# Design review: an antibody Fv against a helix-turn-helix regulator

The target is a helix-turn-helix transcriptional regulator from Sphingomonadales, or possibly one domain of it.

Target sequence: MRNGTYAPATLTHREIEILAMIANGLSAKEAAQSIGIAPRTVERHVENVRMKMRARNRVHMVTCAVGQGMLTVEPAGHAIAIEQMQQELDFH

The site joins two parts of the target chain. One is largely helical and includes His13, Arg14, Ile16, Glu17, Glu30 and Ile35. The other lies near the C-terminus, where the acidic Glu83 and Glu88 precede a loop bearing Phe91 and His92.

Starting binder: VH: EVQLQQSGAELVRPGASVKLSCKASGYIIELQYIHWVKQTPVHGLEWIGAIKLSNGGTVYNQKFKGKATLTADISSTTAYMELRSLTSEDSAVYFCISQLYNAGASYWGQGTTLTVSS VL: DIVMTQSPSSLAVSAGEKVTLSCKSSQSLYREFYQGNSLAWYQQKPGLSPTLLIYWASDRFSGVPDRFTGSGSGTDFTLTITSVQAEDLAVYYCKQSLSGFTFGGGTKLEIK

Predicted starting complex, target first:
Amino acid sequence: MRNGTYAPATLTHREIEILAMIANGLSAKEAAQSIGIAPRTVERHVENVRMKMRARNRVHMVTCAVGQGMLTVEPAGHAIAIEQMQQELDFH
Amino acid sequence: EVQLQQSGAELVRPGASVKLSCKASGYIIELQYIHWVKQTPVHGLEWIGAIKLSNGGTVYNQKFKGKATLTADISSTTAYMELRSLTSEDSAVYFCISQLYNAGASYWGQGTTLTVSS
Amino acid sequence: DIVMTQSPSSLAVSAGEKVTLSCKSSQSLYREFYQGNSLAWYQQKPGLSPTLLIYWASDRFSGVPDRFTGSGSGTDFTLTITSVQAEDLAVYYCKQSLSGFTFGGGTKLEIK
């Protein structure tokens, strides 16, 4: 399952998506609308990510994610998942 | 919810240029990229390229370099595609597509029909 | 370039029947970071723009009926419609989003 050099416990693609949306300031309701699931399901995923990252709260969760190399933040304040950043390097 | 409103149908002559528009509304954070796609009966759906709304950065399908130019007005959340040196091969329905965060889902505009005719 | 191949190119079935549509990519669409496949299915009804059915190979988008099921991994993907309805008359496209977008040639579904 885990093949990376360093990552917290295995995050699912859903958890990574939700982490990135929360990092960009979306509420659980807004994130739920974006990916077509219930807000309570989003809240469950957020709590799972927080626990996996051993974070005290959502703000600390985002900081941990940046520090662990799962997210990077652009100057405009947009958070980008690291693999998505590879796609961005192809832009000219 | 994200919505994309495309400009109306175009009838143009060979050799001319045309500029199509795609106005996005909804939560701007969800709209990282606008993609453009050409649809014809012969070739189906062909990806033309994409533009990142936050900074205007572009990537093109090599087939469409030189034919298409993508631009954006970030303040109005509107993407544009200019097609130049039009021929009958450019007659198609053109769609803009919002790329939802992390590439999983997308919304399509209603399409713009371009007819290139003498 | 990633090539996407769909089969069959068309089929006609009676309402209530089960159909299975195939989509194959020339290279794996699995993204290790996301533990998922960058594969989506779209439905295009006559005269309309495509609409999203399935993304991440198997995740149903909001409002999509349960009869639509996406499956598969790597290079082989399937869209299954368990009880076809008259309103399902459409062309179905798969799309990769690992590197740019590439669409399959489509499968035209007709209802007898």

Binder residues carry the label VH or VL, and unlabelled residues belong to the target. Numbering is sequential along each chain. Each mutant is compared with its parent, the best design at that point. All structures and outcomes here are model predictions, untested by experiment.

## 1. VH p.Glu30Asn and VL p.Gln35Ile

If VH p.Glu30Asn and VL p.Gln35Ile are applied to the starting binder, binding is predicted to go down. In the parent, VH Glu30 in CDR-H1 has no lasting target contact, and VL Gln35 in CDR-L1 only brushes Thr10, Leu11 and His13. The mutant cannot be placed reliably, and these sparse contacts do not explain the loss. Neither edit is kept.

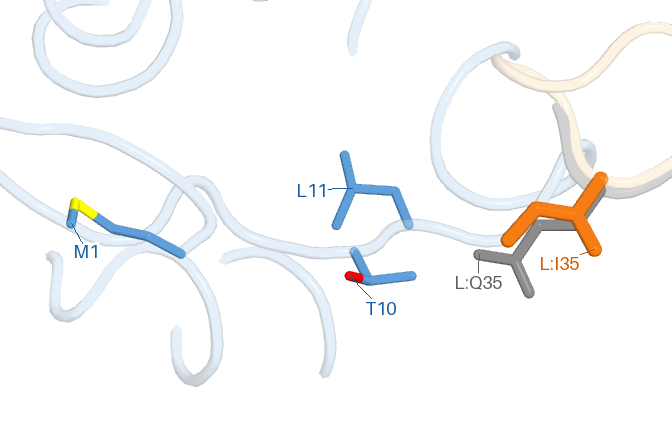
VL p.Gln35Ile is shown near Thr10 and Leu11, with the old side chain gray, the new one orange and target residues blue. In every panel, a dashed line is a polar contact in that particular model; the text goes by what most predictions agree on, which may be fewer bonds.

## 2. VL p.Tyr34Gly and VL p.Gly36Arg

Against the target, the mutant with VL p.Tyr34Gly and VL p.Gly36Arg is predicted to perform far worse than the parent. VL Tyr34 in CDR-L1 rests against His13, Ile16 and Glu83, and its backbone hydrogen-bonds to that of His13. VL Gly36 just grazes His13.

The mutant's binding geometry is uncertain. Glycine removes the aromatic ring and may loosen the loop, while arginine may crowd the area around His13. Either could be responsible, and both are dropped.

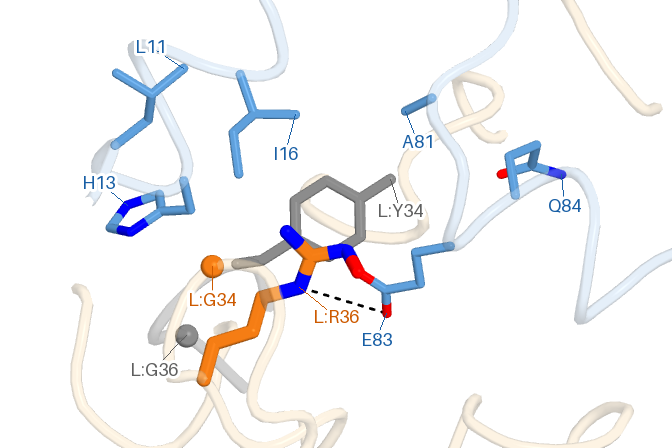
VL p.Tyr34Gly and VL p.Gly36Arg are shown with target His13, Ile16 and Glu83.

## 3. VH p.Ile29Val, VH p.Gly57Thr and VL p.Gln35Asn

Predicted affinity for the mutant with VH p.Ile29Val, VH p.Gly57Thr and VL p.Gln35Asn stays about the same. Neither residue at VH 29 engages the target steadily, VH Thr57 gives up a faint contact with Phe91, and VL Asn35 still skims Leu11 and His13.

Elsewhere, gains such as a VH Tyr27 hydrogen bond to Gln33 may offset losses at Glu83, Phe91 and His92. The parent is retained.

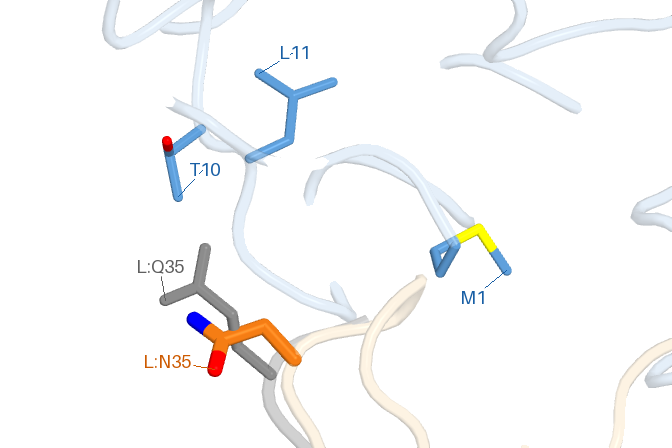
VL p.Gln35Asn is shown with target Met1, Thr10 and Leu11.

## 4. VH p.Thr58Tyr and VL p.Trp56Asn

The computed annotation for VH p.Thr58Tyr with VL p.Trp56Asn is affinity-reducing. In the parent, VL Trp56 in CDR-L2 covers His13 and Glu17 and hydrogen-bonds to the latter. VH Thr58 in CDR-H2 pairs backbone to backbone with His92.

No dependable model of the mutant complex emerges. A backbone bond can survive a side-chain change, whereas asparagine cannot replace an indole's broad face, so the tryptophan edit is the likelier cause, though it is not isolated. Both edits are discarded.

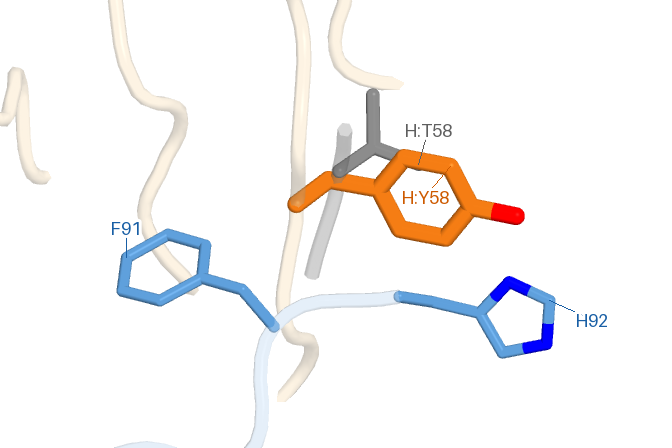
VH p.Thr58Tyr is shown with target Phe91 and His92.

## 5. VH p.Thr58Ser, VL p.Phe33Leu and VL p.Trp56Asn

If VH p.Thr58Ser, VL p.Phe33Leu and VL p.Trp56Asn are applied, binding is expected to fall sharply. The parent's VL Phe33 in CDR-L1 lies against Ile16, Ala81 and Glu83, and leucine is a smaller, nonplanar substitute. The change at VH 58 is chemically mild.

The new contacts cannot be assigned with confidence, but removing both VL rings plausibly strips much of the packing from the helix bearing His13, Ile16 and Glu17. The parent stands.

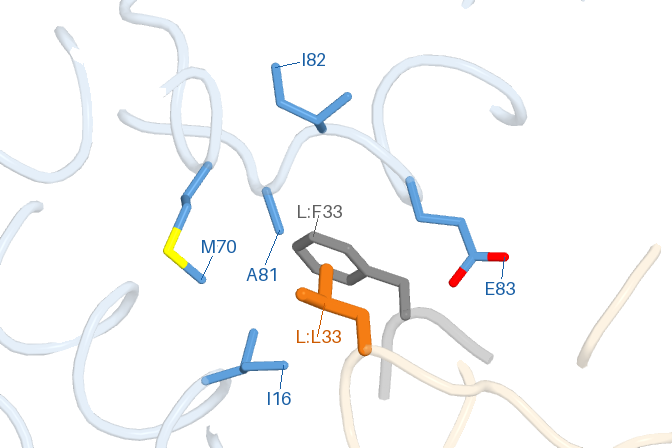
VL p.Phe33Leu is laid onto the parent's pose beside target Ile16, Met70, Ala81 and Glu83.

## 6. VH p.Thr58Ser, VH p.Tyr107Gly and VL p.Phe33Leu

The mutant with VH p.Thr58Ser, VH p.Tyr107Gly and VL p.Phe33Leu is predicted to perform worse than the parent. VH Tyr107 in CDR-H3 has only a glancing contact with Gln33, although glycine there could make the loop more mobile. The mutant's placement is again unresolved.

Compared with mutant 5, this one keeps VL Trp56, loses VH Tyr107 and suffers less, suggesting that the tryptophan edit is the costlier. None of the edits carries forward.

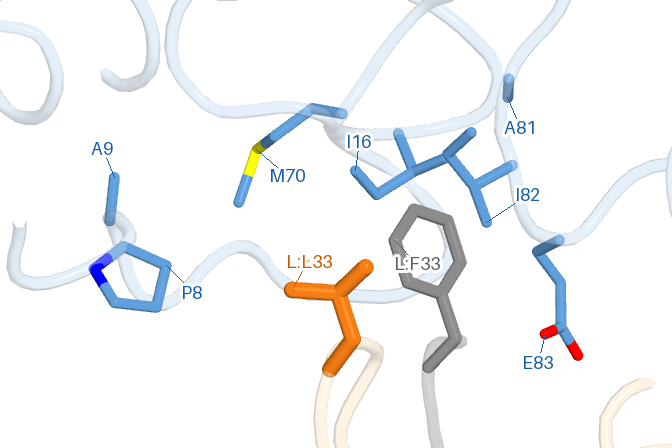
VL p.Phe33Leu is shown with target Ile16, Met70, Ala81, Ile82 and Glu83.

## 7. VH p.Tyr101Ser, VH p.Asn102Trp and VL p.Phe61His

Predicted affinity with VH p.Tyr101Ser, VH p.Asn102Trp and VL p.Phe61His is essentially unchanged. In CDR-H3, VH Tyr101 hydrogen-bonds to Asn24 and the Ala79 backbone, whereas serine merely grazes Gln84 and Gln87. VH Asn102 hardly meets Ala81 and Gln84, but tryptophan packs against Glu17, Ala20 and Gln84 and hydrogen-bonds to the Glu17 backbone.

The gain at one position may balance the loss at the other. VL His61 adds only light contact with Ile35 and Gly36. The parent is kept.

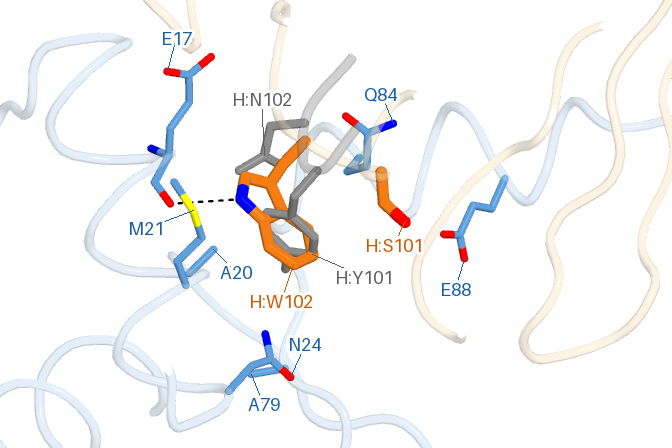
VH p.Tyr101Ser and VH p.Asn102Trp are shown with target Glu17, Ala20, Asn24, Ala79 and Gln84.

## 8. VH p.Tyr101Ser and VH p.Asn102Trp

The computed annotation for VH p.Tyr101Ser with VH p.Asn102Trp is affinity-neutral. Here VH Ser101 only brushes Gln84, VH Trp102 only brushes Gln87, and some CDR-H2 contacts with Phe91 and His92 disappear.

The contacts do not explain the level result, and they cast doubt on the tryptophan packing in mutant 7. Together, these mutants suggest that VH Tyr101 is replaceable and that VL p.Phe61His matters little. The parent is unchanged.

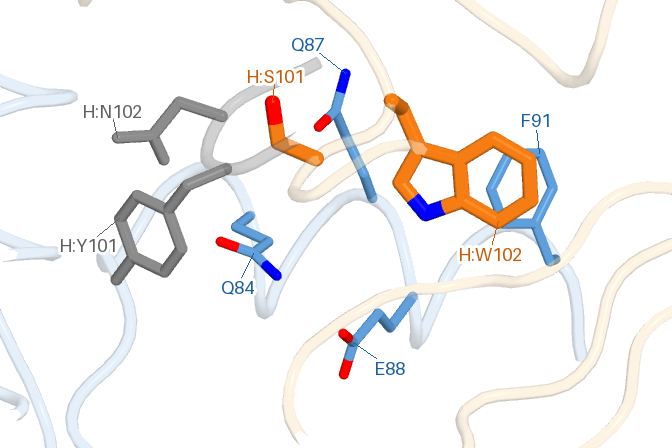
VH p.Tyr101Ser and VH p.Asn102Trp are shown near target Gln84, Gln87 and Glu88, with the parent laid onto the mutant's pose.

## 9. VH p.Lys52Leu, VH p.Gly104Phe and VH p.Tyr107Ser

If VH p.Lys52Leu, VH p.Gly104Phe and VH p.Tyr107Ser are applied, modelled binding goes down. The parent's VH Lys52 in CDR-H2 forms salt bridges with Glu74 and Glu88, which leucine cannot make. VH Gly104 and VH Tyr107 lightly touch Glu17 and Gln33, respectively.

Lost charge pairing is a reasonable explanation, as is crowding by phenylalanine in CDR-H3, but the mutant yields no trustworthy structure to check. The edits are set aside.

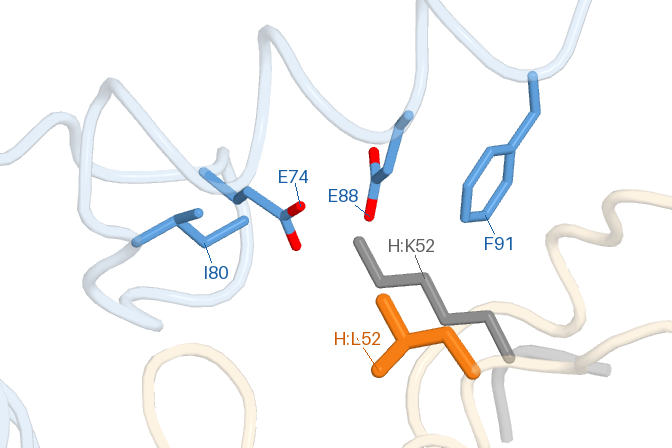
VH p.Lys52Leu is shown with target Glu74, Glu88 and Phe91.

## 10. VH p.Tyr27Lys, VH p.Gly57Ile and VH p.Gly104Asn

Against the target, the mutant with VH p.Tyr27Lys, VH p.Gly57Ile and VH p.Gly104Asn is expected to perform worse than the parent. VH Tyr27 in CDR-H1 leans on Glu30, while the two glycines sit just within reach of Phe91 and Glu17.

Lysine could in principle pair with Glu30, but the modelled complex is too uncertain to show it. Losing the ring or adding bulk at either glycine may account for the decline. The starting design remains the parent.

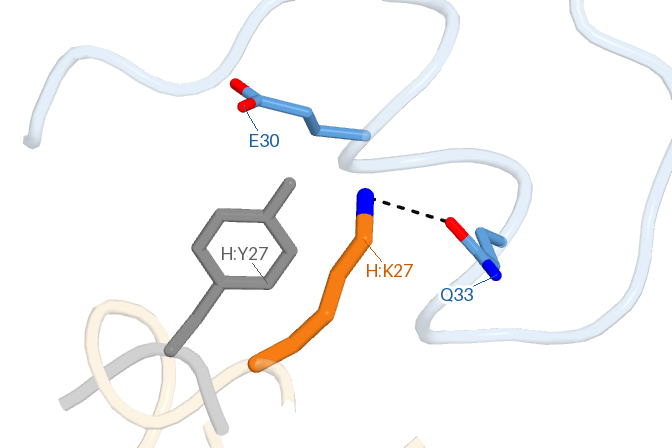
VH p.Tyr27Lys is shown with target Glu30 and Gln33.

## 11. VH p.Tyr33Lys, VH p.Tyr101Asn and VH p.Asn102Gln

Predicted affinity with VH p.Tyr33Lys, VH p.Tyr101Asn and VH p.Asn102Gln goes up by a large margin. VH Tyr33 in CDR-H1 hydrogen-bonds to Glu88, and lysine turns this into a salt bridge while still lying against Phe91. Its charged tip and aliphatic stem seem well suited to an acid beside an aromatic ring.

In CDR-H3, VH Asn101 trades the bonds to Asn24 and Ala79 for packing against Ile35. VH Gln102 settles against Gln84 and hydrogen-bonds to Glu17 through its own backbone. Elsewhere, VH Lys52 reaches Phe91, VH Val59 meets Asp90 and VH Ser106 bonds to the Ser34 backbone, although VL Arg31 loses packing against Glu83.

No single edit can take the credit. All three carry forward in the new parent.

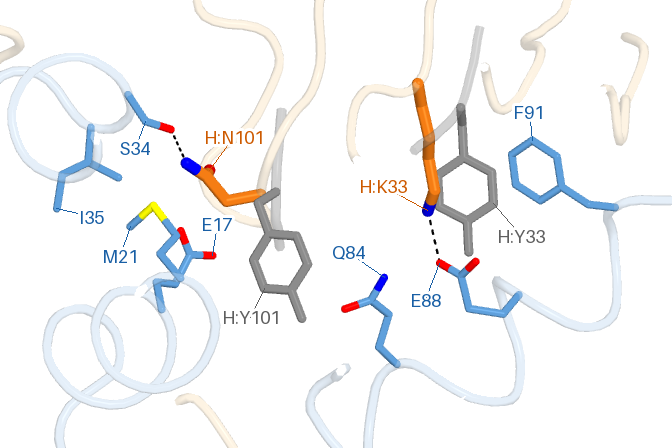
VH p.Tyr101Asn and VH p.Tyr33Lys are shown with target Glu17, Ile35, Glu88 and Phe91.

## 12. VH p.Ile28Lys and VH p.Leu31Met

The computed annotation for VH p.Ile28Lys with VH p.Leu31Met is affinity-reducing. In CDR-H1, VH Ile28 has no persistent contact, whereas lysine rests on Leu26. VH Met31 keeps the leucine's contact with His78 and adds Asn24. A parent hydrogen bond from VL Gln35 to the Leu11 backbone is lost.

The local contacts do not explain the decline, although ordering two long, flexible side chains may carry a cost. Neither edit is kept.

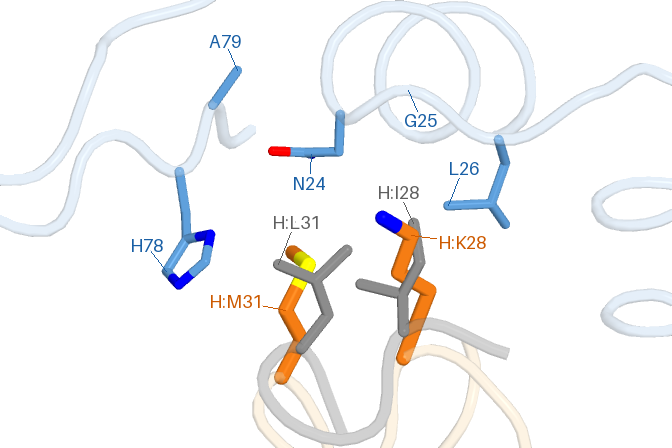
VH p.Leu31Met and VH p.Ile28Lys are shown with target Asn24, Leu26 and His78.

## 13. VH p.Ile28Ala and VL p.Tyr30Phe

If VH p.Ile28Ala and VL p.Tyr30Phe are applied, binding is predicted to go up. VH Ala28 gains packing against Leu26, while VL 30 in CDR-L1 makes no stable contact with either ring. The VL Gln35 bond to Leu11 is lost again.

Mutant 12 shares both the Leu26 gain and the Leu11 loss, so neither explains the opposite outcomes. A small side chain at VH 28 may let the loop seat more easily, or the VL edit may act indirectly. Both edits join the parent.

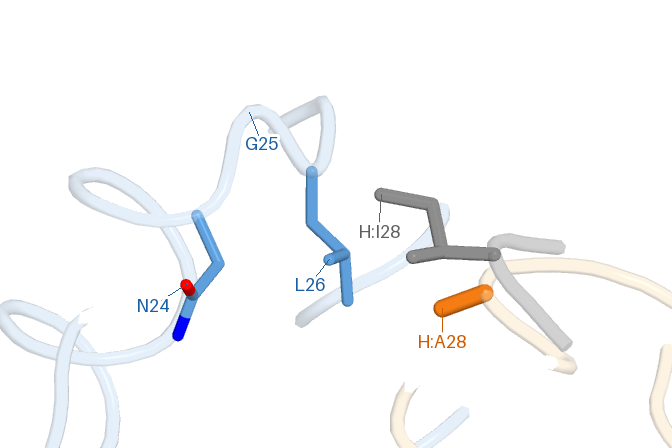
VH p.Ile28Ala is shown with target Asn24, Gly25 and Leu26.

## 14. VH p.Tyr27Pro, VH p.Lys52Trp and VL p.Tyr55Arg

The mutant with VH p.Tyr27Pro, VH p.Lys52Trp and VL p.Tyr55Arg is predicted to perform far worse than the parent. VH Tyr27 now spans Leu26, Glu30, Gln33 and Ser34 and hydrogen-bonds to the target backbone there, whereas proline retains only packing against Glu30. VH Trp52 touches Glu88 but loses the lysine's salt bridge and its contact with Phe91. VH Lys33 and VH Ala50 also leave Phe91, and VH Thr58 releases His92.

In the framework, VL Arg55 gains a salt bridge to Glu17 but gives up the tyrosine's hydrogen bonds to Arg14 and the Ile35 backbone. The combined losses appear to outweigh that gain, and the parent stays.

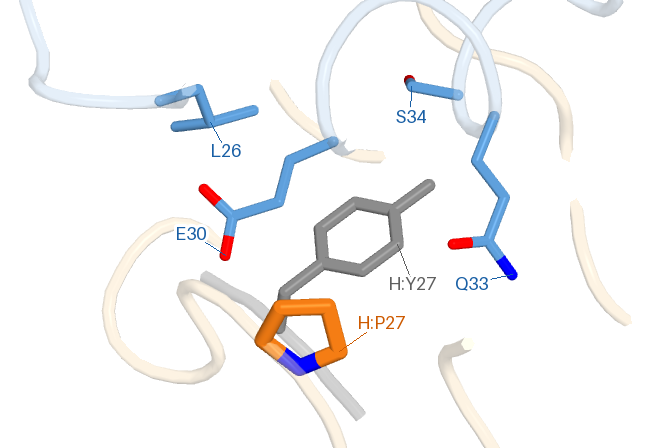
VH p.Tyr27Pro is shown with target Leu26, Glu30, Gln33 and Ser34.

## 15. VH p.Leu31Trp, VL p.Arg31Lys and VL p.Ser62Asp

Predicted affinity with VH p.Leu31Trp, VL p.Arg31Lys and VL p.Ser62Asp drops steeply. VH Leu31 contacts Asn24 and His78, but tryptophan keeps only His78. VL Arg31 in CDR-L1 forms a salt bridge with Glu83, whereas lysine scarcely reaches it, perhaps because it is shorter and lacks the guanidinium group.

VL Asp62 preserves the serine's contacts with Gly36, while VH Asn101 and VH Ser106 lose their hydrogen bonds to Ser34. The cause may be spread across the edits, and none is kept.

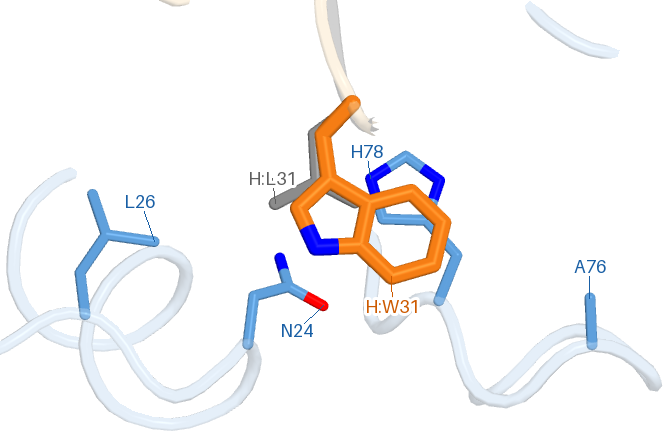
VH p.Leu31Trp is shown with target Asn24, Leu26 and His78.

## The resulting design

The best design overall is mutant 13. It carries VH p.Ile28Ala, VH p.Tyr33Lys, VH p.Tyr101Asn, VH p.Asn102Gln and VL p.Tyr30Phe. It is predicted to bind far better than the starting design, with moderate confidence in the modelled interface.

Final binder: VH: EVQLQQSGAELVRPGASVKLSCKASGYAIELQKIHWVKQTPVHGLEWIGAIKLSNGGTVYNQKFKGKATLTADISSTTAYMELRSLTSEDSAVYFCISQLNQAGASYWGQGTTLTVSS VL: DIVMTQSPSSLAVSAGEKVTLSCKSSQSLFREFYQGNSLAWYQQKPGLSPTLLIYWASDRFSGVPDRFTGSGSGTDFTLTITSVQAEDLAVYYCKQSLSGFTFGGGTKLEIK

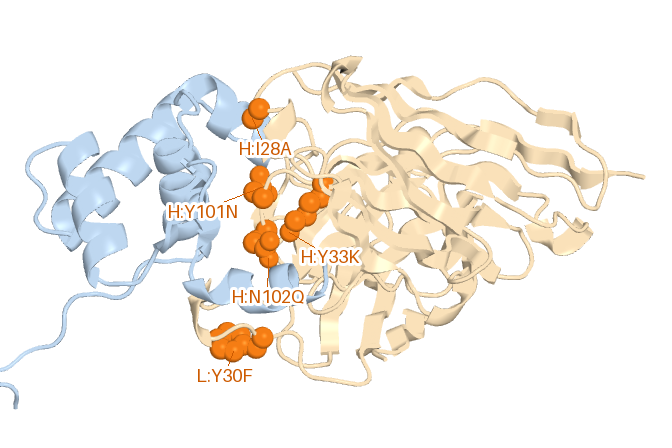
The whole final complex is shown with the target pale blue, the binder pale orange and side chains that differ from the start as orange spheres.

## What this target wants from a binder

Because every mutant combines edits, preferences at single positions are inferences. Near the target's C-terminus, the predictions favor positive side chains: lysines at VH 33 and VH 52 to pair with Glu88 and lie against Phe91, and arginine at VL 31 for Glu83.

Across the helical region they favor aromatic rings, with VL Phe33, VL Tyr34 and VL Trp56 around His13, Ile16 and Glu17, VL Tyr55 at Arg14 and Ile35, and VH Tyr27 along Glu30 to Ser34. They also favor amide side chains at VH 101 and VH 102, in a CDR-H3 that hydrogen-bonds to Glu17 and Ser34. Near Asn24 and Leu26, alanine at VH 28 and leucine at VH 31 fare best.

The predictions argue against shrinking those aromatic rings, removing the charge at VH 52, replacing VL Arg31 with lysine, or adding bulk at VH 31, VH 104 or VL 36.